The target is ribosome-binding factor A from Pseudomonadota: MMAQSLEDVISGIVKARFADAEIEDITYESDFDSDGDPILRITVVFASELAAVDPHKLAGLVRHVRPSLNERREARFPIFRFVSKRDNDRMRHEAA

The starting binder is a nanobody, numbered sequentially along its chain: DVQLQESGGGSVQAGGSLTLSCTASGLSFGPYLMGWYRQAPGKERELIATISDSGYTHYKDSVQGRFIITRDNTGDNTKSTVTLQMNRLKPEDTAVYYCNTLDLENLKFTWGQGTRVTVSS

A model of the two together, with the target as the first chain:
């Protein structure tokens, strides 16, 4: 059987952490920080407004994900971005 | 760094009202979640009200309909004032109330020092 991809593993962790919220989308982008170190940018789009999401779950999500990244020897550091669908749609329109 | 200053705490009889205020300064231009937590003696700190930059709010069930969170940003966006109007107070609302911000770009919390609210039966 095929091993789970990193994105499948992260998506599972994120969905489990936010089981009481509806996640519209999770996107992944490889990038570099200002020092040139590799990052994995993970954008979690909530169907609801962010005021309704537990802030501690937002701030602490990286601690739930890093063990899986370390086990896979992932060199990119995870950077989480959280947005509502409404705000995400607005930002994508303005960037286009 | 973000600095938070709470005010408005005190003692009140059950059924009364209090208004808490929190002035946040040193904000960057990114989005913040702001809110109020409380901690009763011997209990864990609990989130009771949250407000976004866009003005959307969320309340813990036990305060819904009694507490009102509002937010007013200054024109330079480096300061914000968050207010918690607490109505129909009950003895179980007795706690230290903490103002809080979450920087949604850095995912960093900042906490106020807390303001004590005592509701006498």

Every structure I describe, and every gain, loss or tie in binding, comes from computation rather than measurement.

We begin with L102N, in the binder's CDR3. The way I see it, this change is a large predicted loss for binding relative to the template, by which I mean the best design so far. The leucine rests against P55 and L58, in a helical part of the target, and with asparagine the model finds no reliable placement for the binder. An amide needs hydrogen-bond partners, which these nonpolar side chains cannot supply, so I suspect it is costly to bury here.

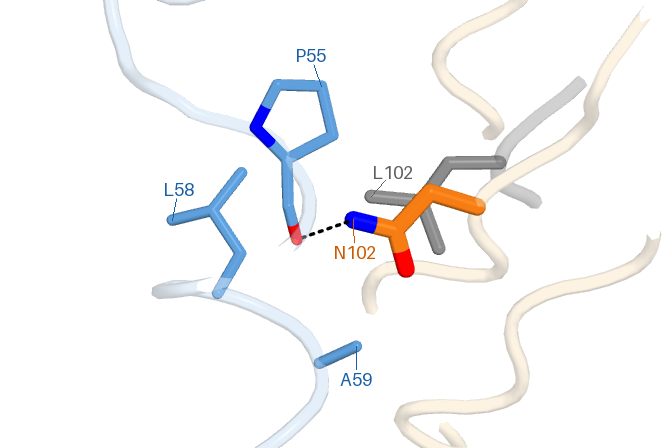
L102N beside the target's P55, L58 and A59, with the old side chain in gray, the new one in orange and target residues in blue. In every panel, a dashed line is a polar contact in that particular model; the text counts only contacts that most of the models share.

Now to CDR1 and L33F. Its predicted affinity class is severely compromised. The binder's L33 lies against the target's L50, but the phenylalanine mutant has no well-defined docking. Both side chains are hydrophobic, so the likely trouble is shape: a broad, rigid ring may not fit where a branched chain does.

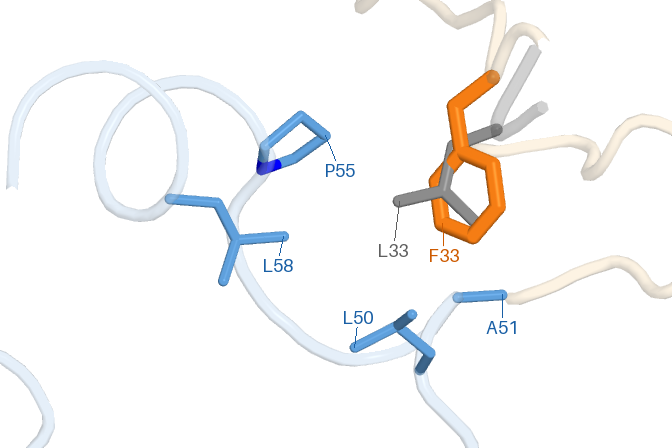
L33F with the target's L50, A51, P55 and L58.

At the same position, the binder is altered by L33K. Its modelled grip on the target is thereby greatly loosened. Again the leucine that meets the target's L50 is gone, and again the complex is uncertain. Lysine brings a charge to a greasy surface. Taken with phenylalanine, this suggests a site that is particular about both shape and polarity.

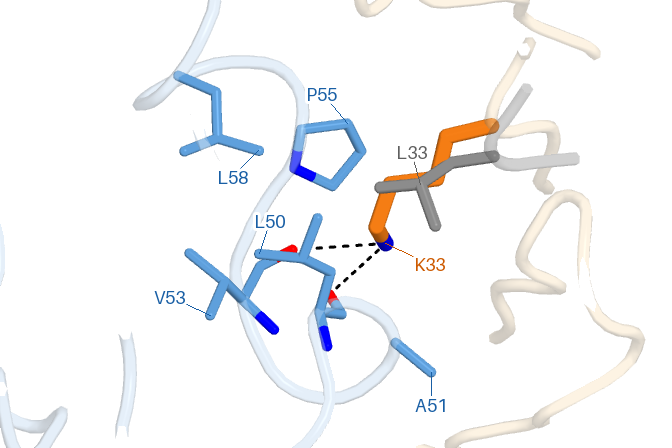
L33K with the target's L50, A51, V53, P55 and L58.

The next mutant combines T50P in CDR2 with L107F and F109L in CDR3. As a variant of the template, it is predicted to be a much weaker binder. In the template, the binder's T50 touches the target's A51, L107 meets F82 on a target strand, and F109 covers the target's P55, H56 and A59. The mutant gives no trustworthy arrangement. Proline could distort the backbone, and the other changes reshape hydrophobic contacts, but I cannot divide the blame.

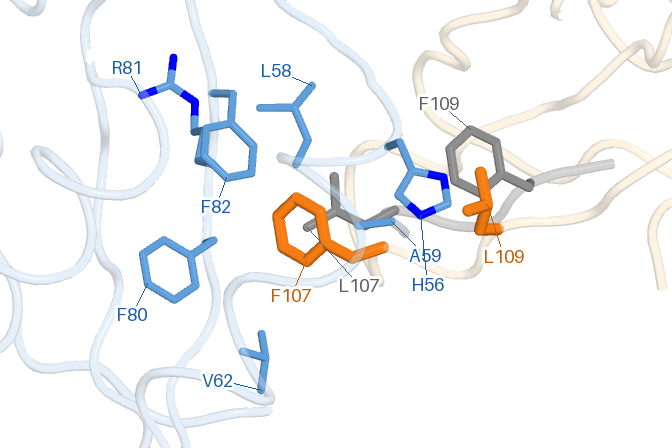
L107F and F109L among target residues including H56, A59, F80 and F82.

Next the binder is changed by L107I alone. What follows for binding, in the prediction, is heavy impairment. Leucine leans on the target's F82, whereas with isoleucine the binder finds no dependable position. These residues are isomers, differing only in where they branch. I infer that the exact shape and reach of leucine matter here.

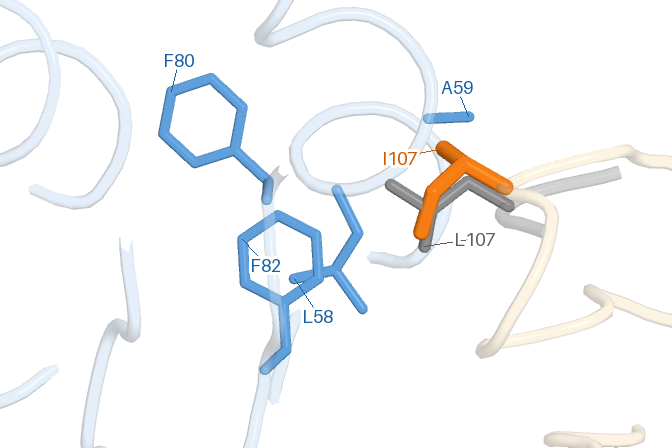
L107I with the target's L58, A59, F80 and F82.

The way I see it, the CDR3 change F109V is close to a non-event for predicted binding. Phenylalanine spans the target's P55, H56 and A59, and valine keeps only A59. Elsewhere, the binder's L33 picks up the target's P55, and framework Y37 touches and hydrogen-bonds to the target's D54, while the binder's H58 loses the target's A51. These shifts may roughly cancel. With no clear gain, the template keeps F109.

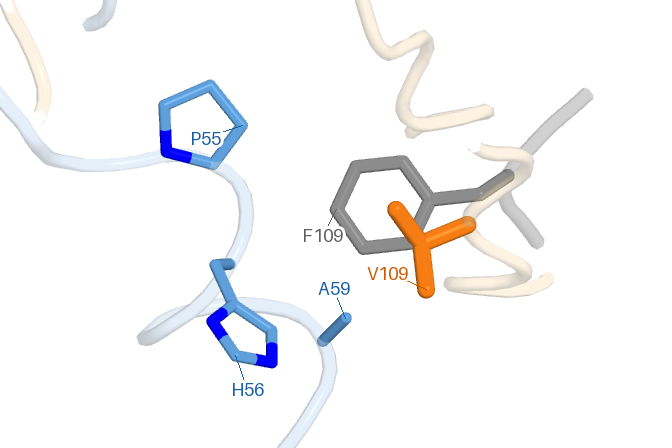
F109V with the target's P55, H56 and A59.

We return to position 107 with L107A, whose computed affinity class is badly compromised. Alanine gives up the target's F82 and merely grazes its L58 and A59. There are additions elsewhere: the binder's L33 reaches the target's A51 and P55, and the binder's T50 hydrogen-bonds to the backbone of A51. They apparently do not make up for the missing leucine. A methyl group is probably too short to fill its place.

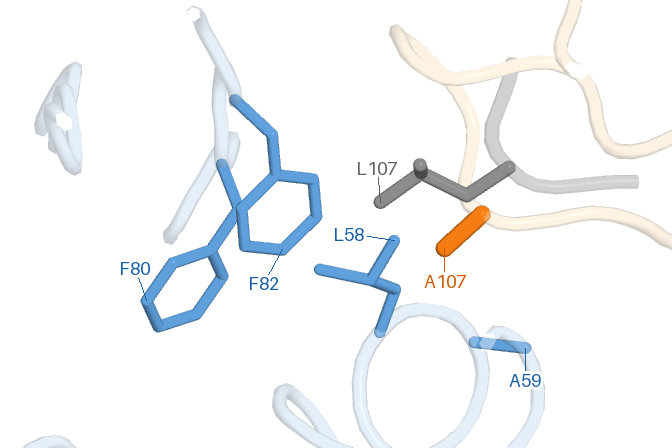
L107A with the target's L58, A59, F80 and F82.

Back in CDR1, the binder is altered by P31N, and its predicted grip is thereby tightened. Neither proline nor asparagine makes a lasting contact with the target here, so the contacts do not explain the gain. Removing proline may let the loop relax, though that is a guess. This mutant becomes the template.

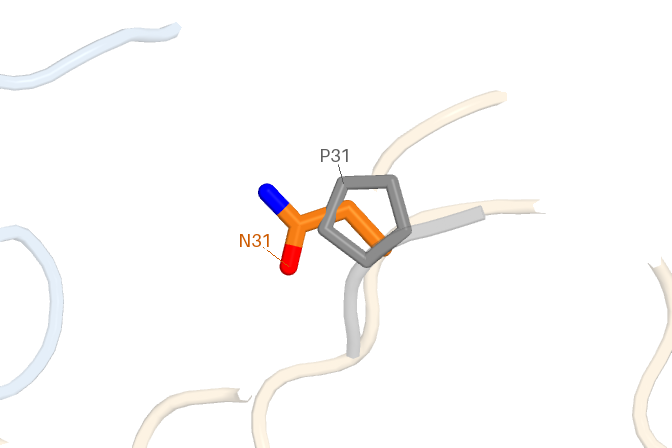
P31N, with no target residue near enough to be drawn.

As a variant of this new template, H58I in CDR2 is expected to be a far weaker binder. The binder's histidine sits against the target's A51 and A52, and with isoleucine the docking becomes doubtful. You might think a greasy side chain would suit alanines. Perhaps their shallow surface is better matched by a small, flat ring whose polar edge can face water.

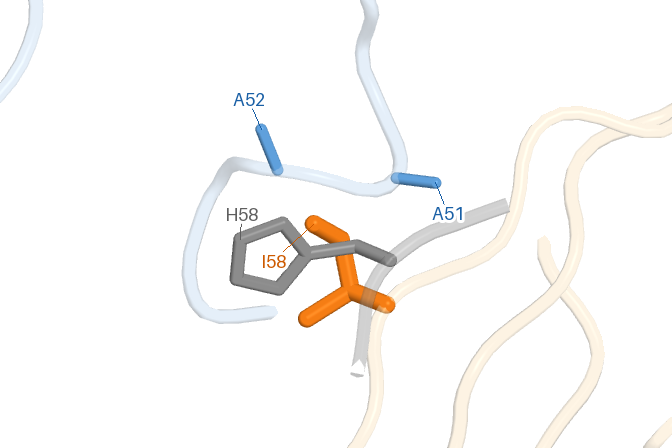
H58I with the target's A51 and A52.

Now the binder is changed by L107V. What follows for modelled binding is severe impairment. The leucine that lies on the target's F82 becomes shorter and branches nearer the backbone, and no convincing complex emerges. Isoleucine, alanine and valine are all nonpolar, and all may lack the bulk that leucine carries at its far end.

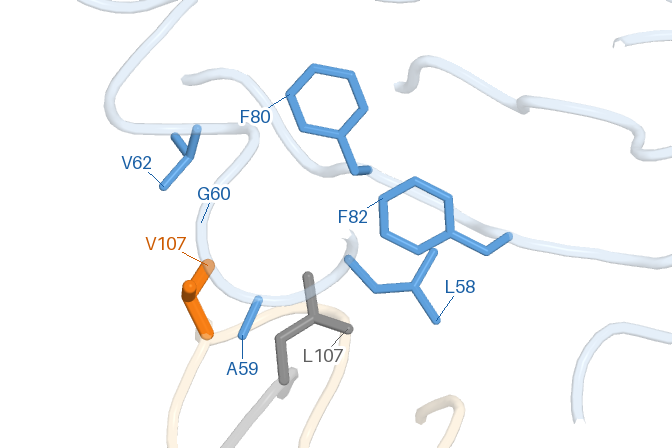
L107V among target residues including L58, A59, F80 and F82.

Take T50E, S54Y and H58V together, all in CDR2. The way I see it, they are a major loss for predicted binding. In the template, the binder's T50 and H58 share the target's A51, with H58 also on A52, while S54 only brushes the target's D87 and R90. The model cannot place this mutant with any assurance. A charge near a nonpolar patch, a bulky tyrosine or the loss of the histidine ring could each contribute.

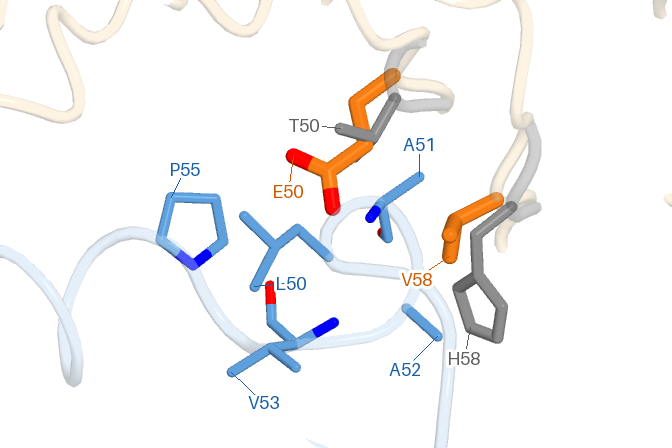
H58V and T50E, with the mutant laid onto the earlier design's pose, near the target's L50, A51, A52, V53 and P55.

Another mutant joins H58Y in CDR2 with L102F and F109Y in CDR3. Its expected affinity class is heavily compromised. The original residues cover the target's A51 and A52, P55 and L58, and P55, H56 and A59, respectively, and the mutant's binding mode is unresolved. Each change adds bulk against the same helical region. Crowding is plausible, but no single change is shown to be responsible.

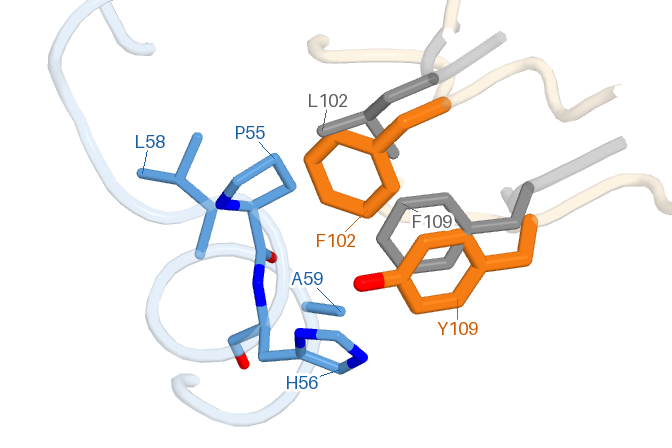
F109Y and L102F with the target's P55, H56, L58 and A59.

The binder is next altered by S28T in CDR1, with D53Y and T57S in CDR2. Its computed grip is thereby tightened. The binder's residue 28 has no stable contact before or after, and residue 57 only skims the target's A51 either way. But where D53 made no lasting contact, Y53 lies along the target's helical D87, R90 and M91 and hydrogen-bonds to E94. Tyrosine suits such a surface, offering a ring for the side chains' carbon atoms and a hydroxyl for a carboxylate.

The binder's F29 and N31 also gain the target's M91, and its T50 hydrogen-bonds to the backbone of the target's A51. Tyrosine is the tempting explanation, but it is never tested alone. All three changes enter the template.

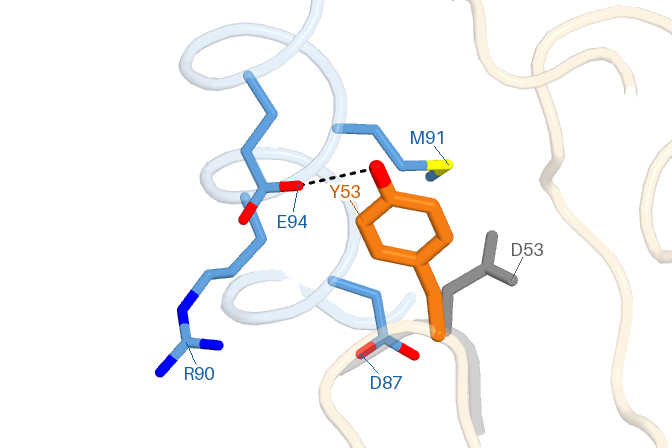
D53Y, with the old binder laid onto the new pose, beside the target's D87, R90, M91 and E94.

As a variant of that template, G30D in CDR1 is a much weaker binder in the prediction. Glycine only just reaches the target's M91, and aspartate holds no regular contact. The binder's neighboring F29 and N31 both lose M91, and its T50 loses a contact with the target's P55. I suspect the loop needs glycine's flexibility or small size to lie against the methionine.

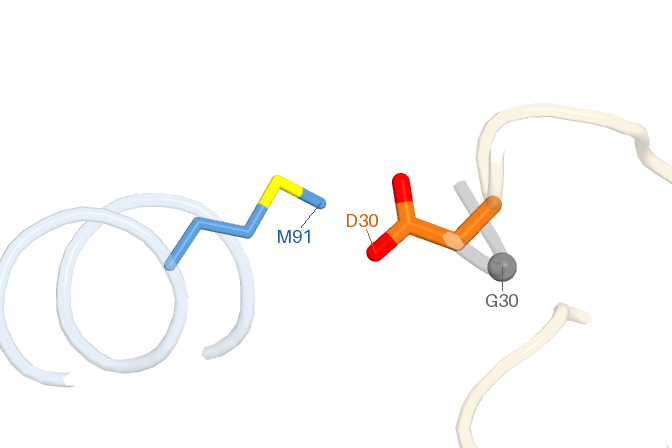
G30D with the target's M91.

In CDR2, the binder is changed by S54E. What follows is a predicted impairment of binding. In the current template, the serine hydrogen-bonds to the target's D87, both through its side chain and by way of the backbone. Glutamate trades this for a salt bridge with the target's R90, but brings its negative charge close to D87. The binder's F29 and N31 again lose the target's M91, and T50 loses P55. The salt bridge seems not to repay the repulsion and lost contacts.

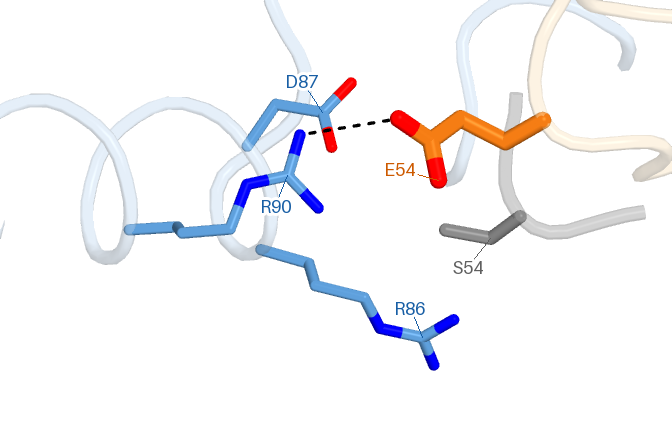
S54E with the target's R86, D87 and R90.

The way I see it, L102R in CDR3 is a steep loss for modelled binding. Arginine replaces the leucine nestled against the target's P55 and L58, and the binder no longer docks convincingly. As with asparagine, the likely problem is a polar group on a nonpolar patch, now with extra length and a full charge.

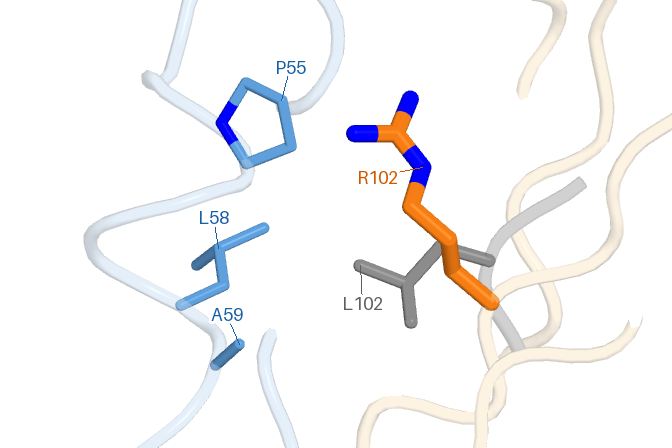
L102R with the target's P55, L58 and A59.

For Y56V, in CDR2, the predicted affinity class is improved. The binder's tyrosine touched the target's R86 in the starting design, but in this template it rests only on E49, in a target loop. Valine keeps that contact with less bulk. Meanwhile, the binder's N31 gains a hydrogen bond to the backbone of the target's F82, and its T50 loses the target's P55. The smaller residue may let the binder settle a little differently. We carry Y56V into the template.

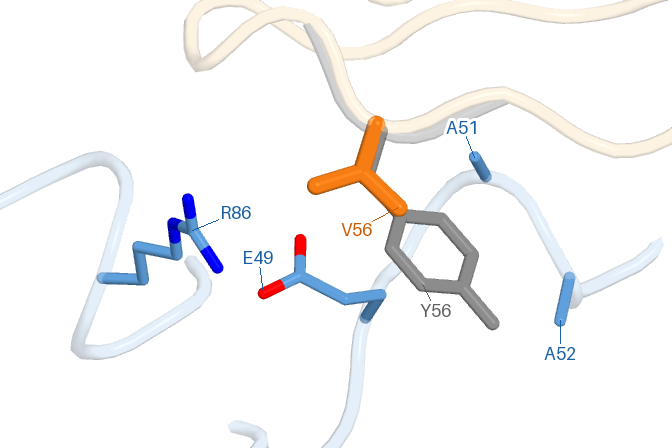
Y56V with the target's E49, A51, A52 and R86.

Now the binder is altered by L33Y in CDR1, with Y53R and S54L in CDR2. Its expected grip is thereby drastically loosened. In the template, the binder's L33 meets the target's L50 and P55, Y53 runs along the helix from D87 to E94, and S54 touches R86 and hydrogen-bonds to D87. No credible placement is found for the mutant. A ring at 33 recalls L33F, arginine may be repelled by the target's R90, and leucine lacks serine's hydroxyl, but these effects cannot be separated.

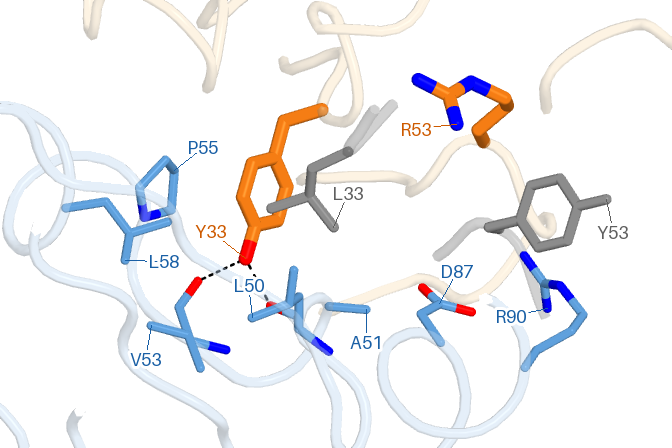
L33Y and Y53R among target residues including L50, P55, D87 and R90.

The best design overall carries S28T, P31N, D53Y, Y56V and T57S. It is predicted to bind far better than the start, and its interface is modelled with confidence.

Here is its sequence: DVQLQESGGGSVQAGGSLTLSCTASGLTFGNYLMGWYRQAPGKERELIATISYSGVSHYKDSVQGRFIITRDNTGDNTKSTVTLQMNRLKPEDTAVYYCNTLDLENLKFTWGQGTRVTVSS

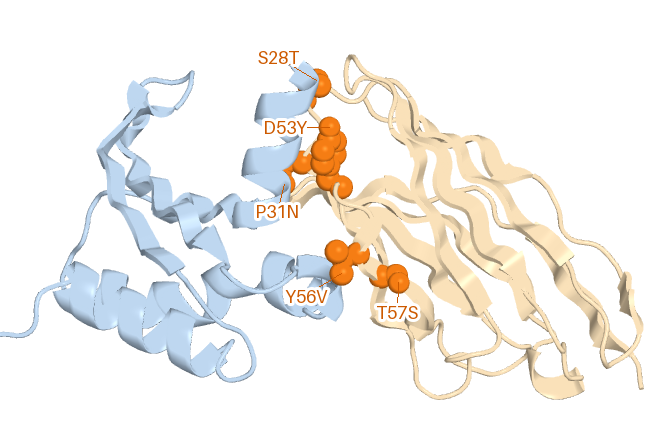
The whole final complex, with the target in pale blue, the binder in pale orange and the side chains that differ from the start as orange spheres.

So what does this target want? The predictions favor a closely fitted hydrophobic center, with the binder's L33 on the target's L50 and P55, L102 on P55 and L58, and L107 on A59, F80 and F82. Around it, the binder's Y37 hydrogen-bonds to the target's H56, L47 meets P55, and T50 and H58 hold the patch at the target's A51 and A52. Binder position 109 is more forgiving, accepting phenylalanine or valine.

Along the target's helix from R86 to E94, the favored design offers tyrosine at binder position 53, a small neutral hydrogen-bond donor at 54, and glycine at 30, with F29 and N31 against the target's M91. Compact valine is preferred to tyrosine at binder position 56. At the target's strand, the binder's N31 and L104 hydrogen-bond to the backbone of F82, and E105 forms a salt bridge with R81, although positions 104 and 105 are never varied.

The predictions argue against polar or charged residues at binder position 102, rings or lysine at 33, isoleucine at 58, acids at 30 or 54, and even conservative replacements for the leucine at 107.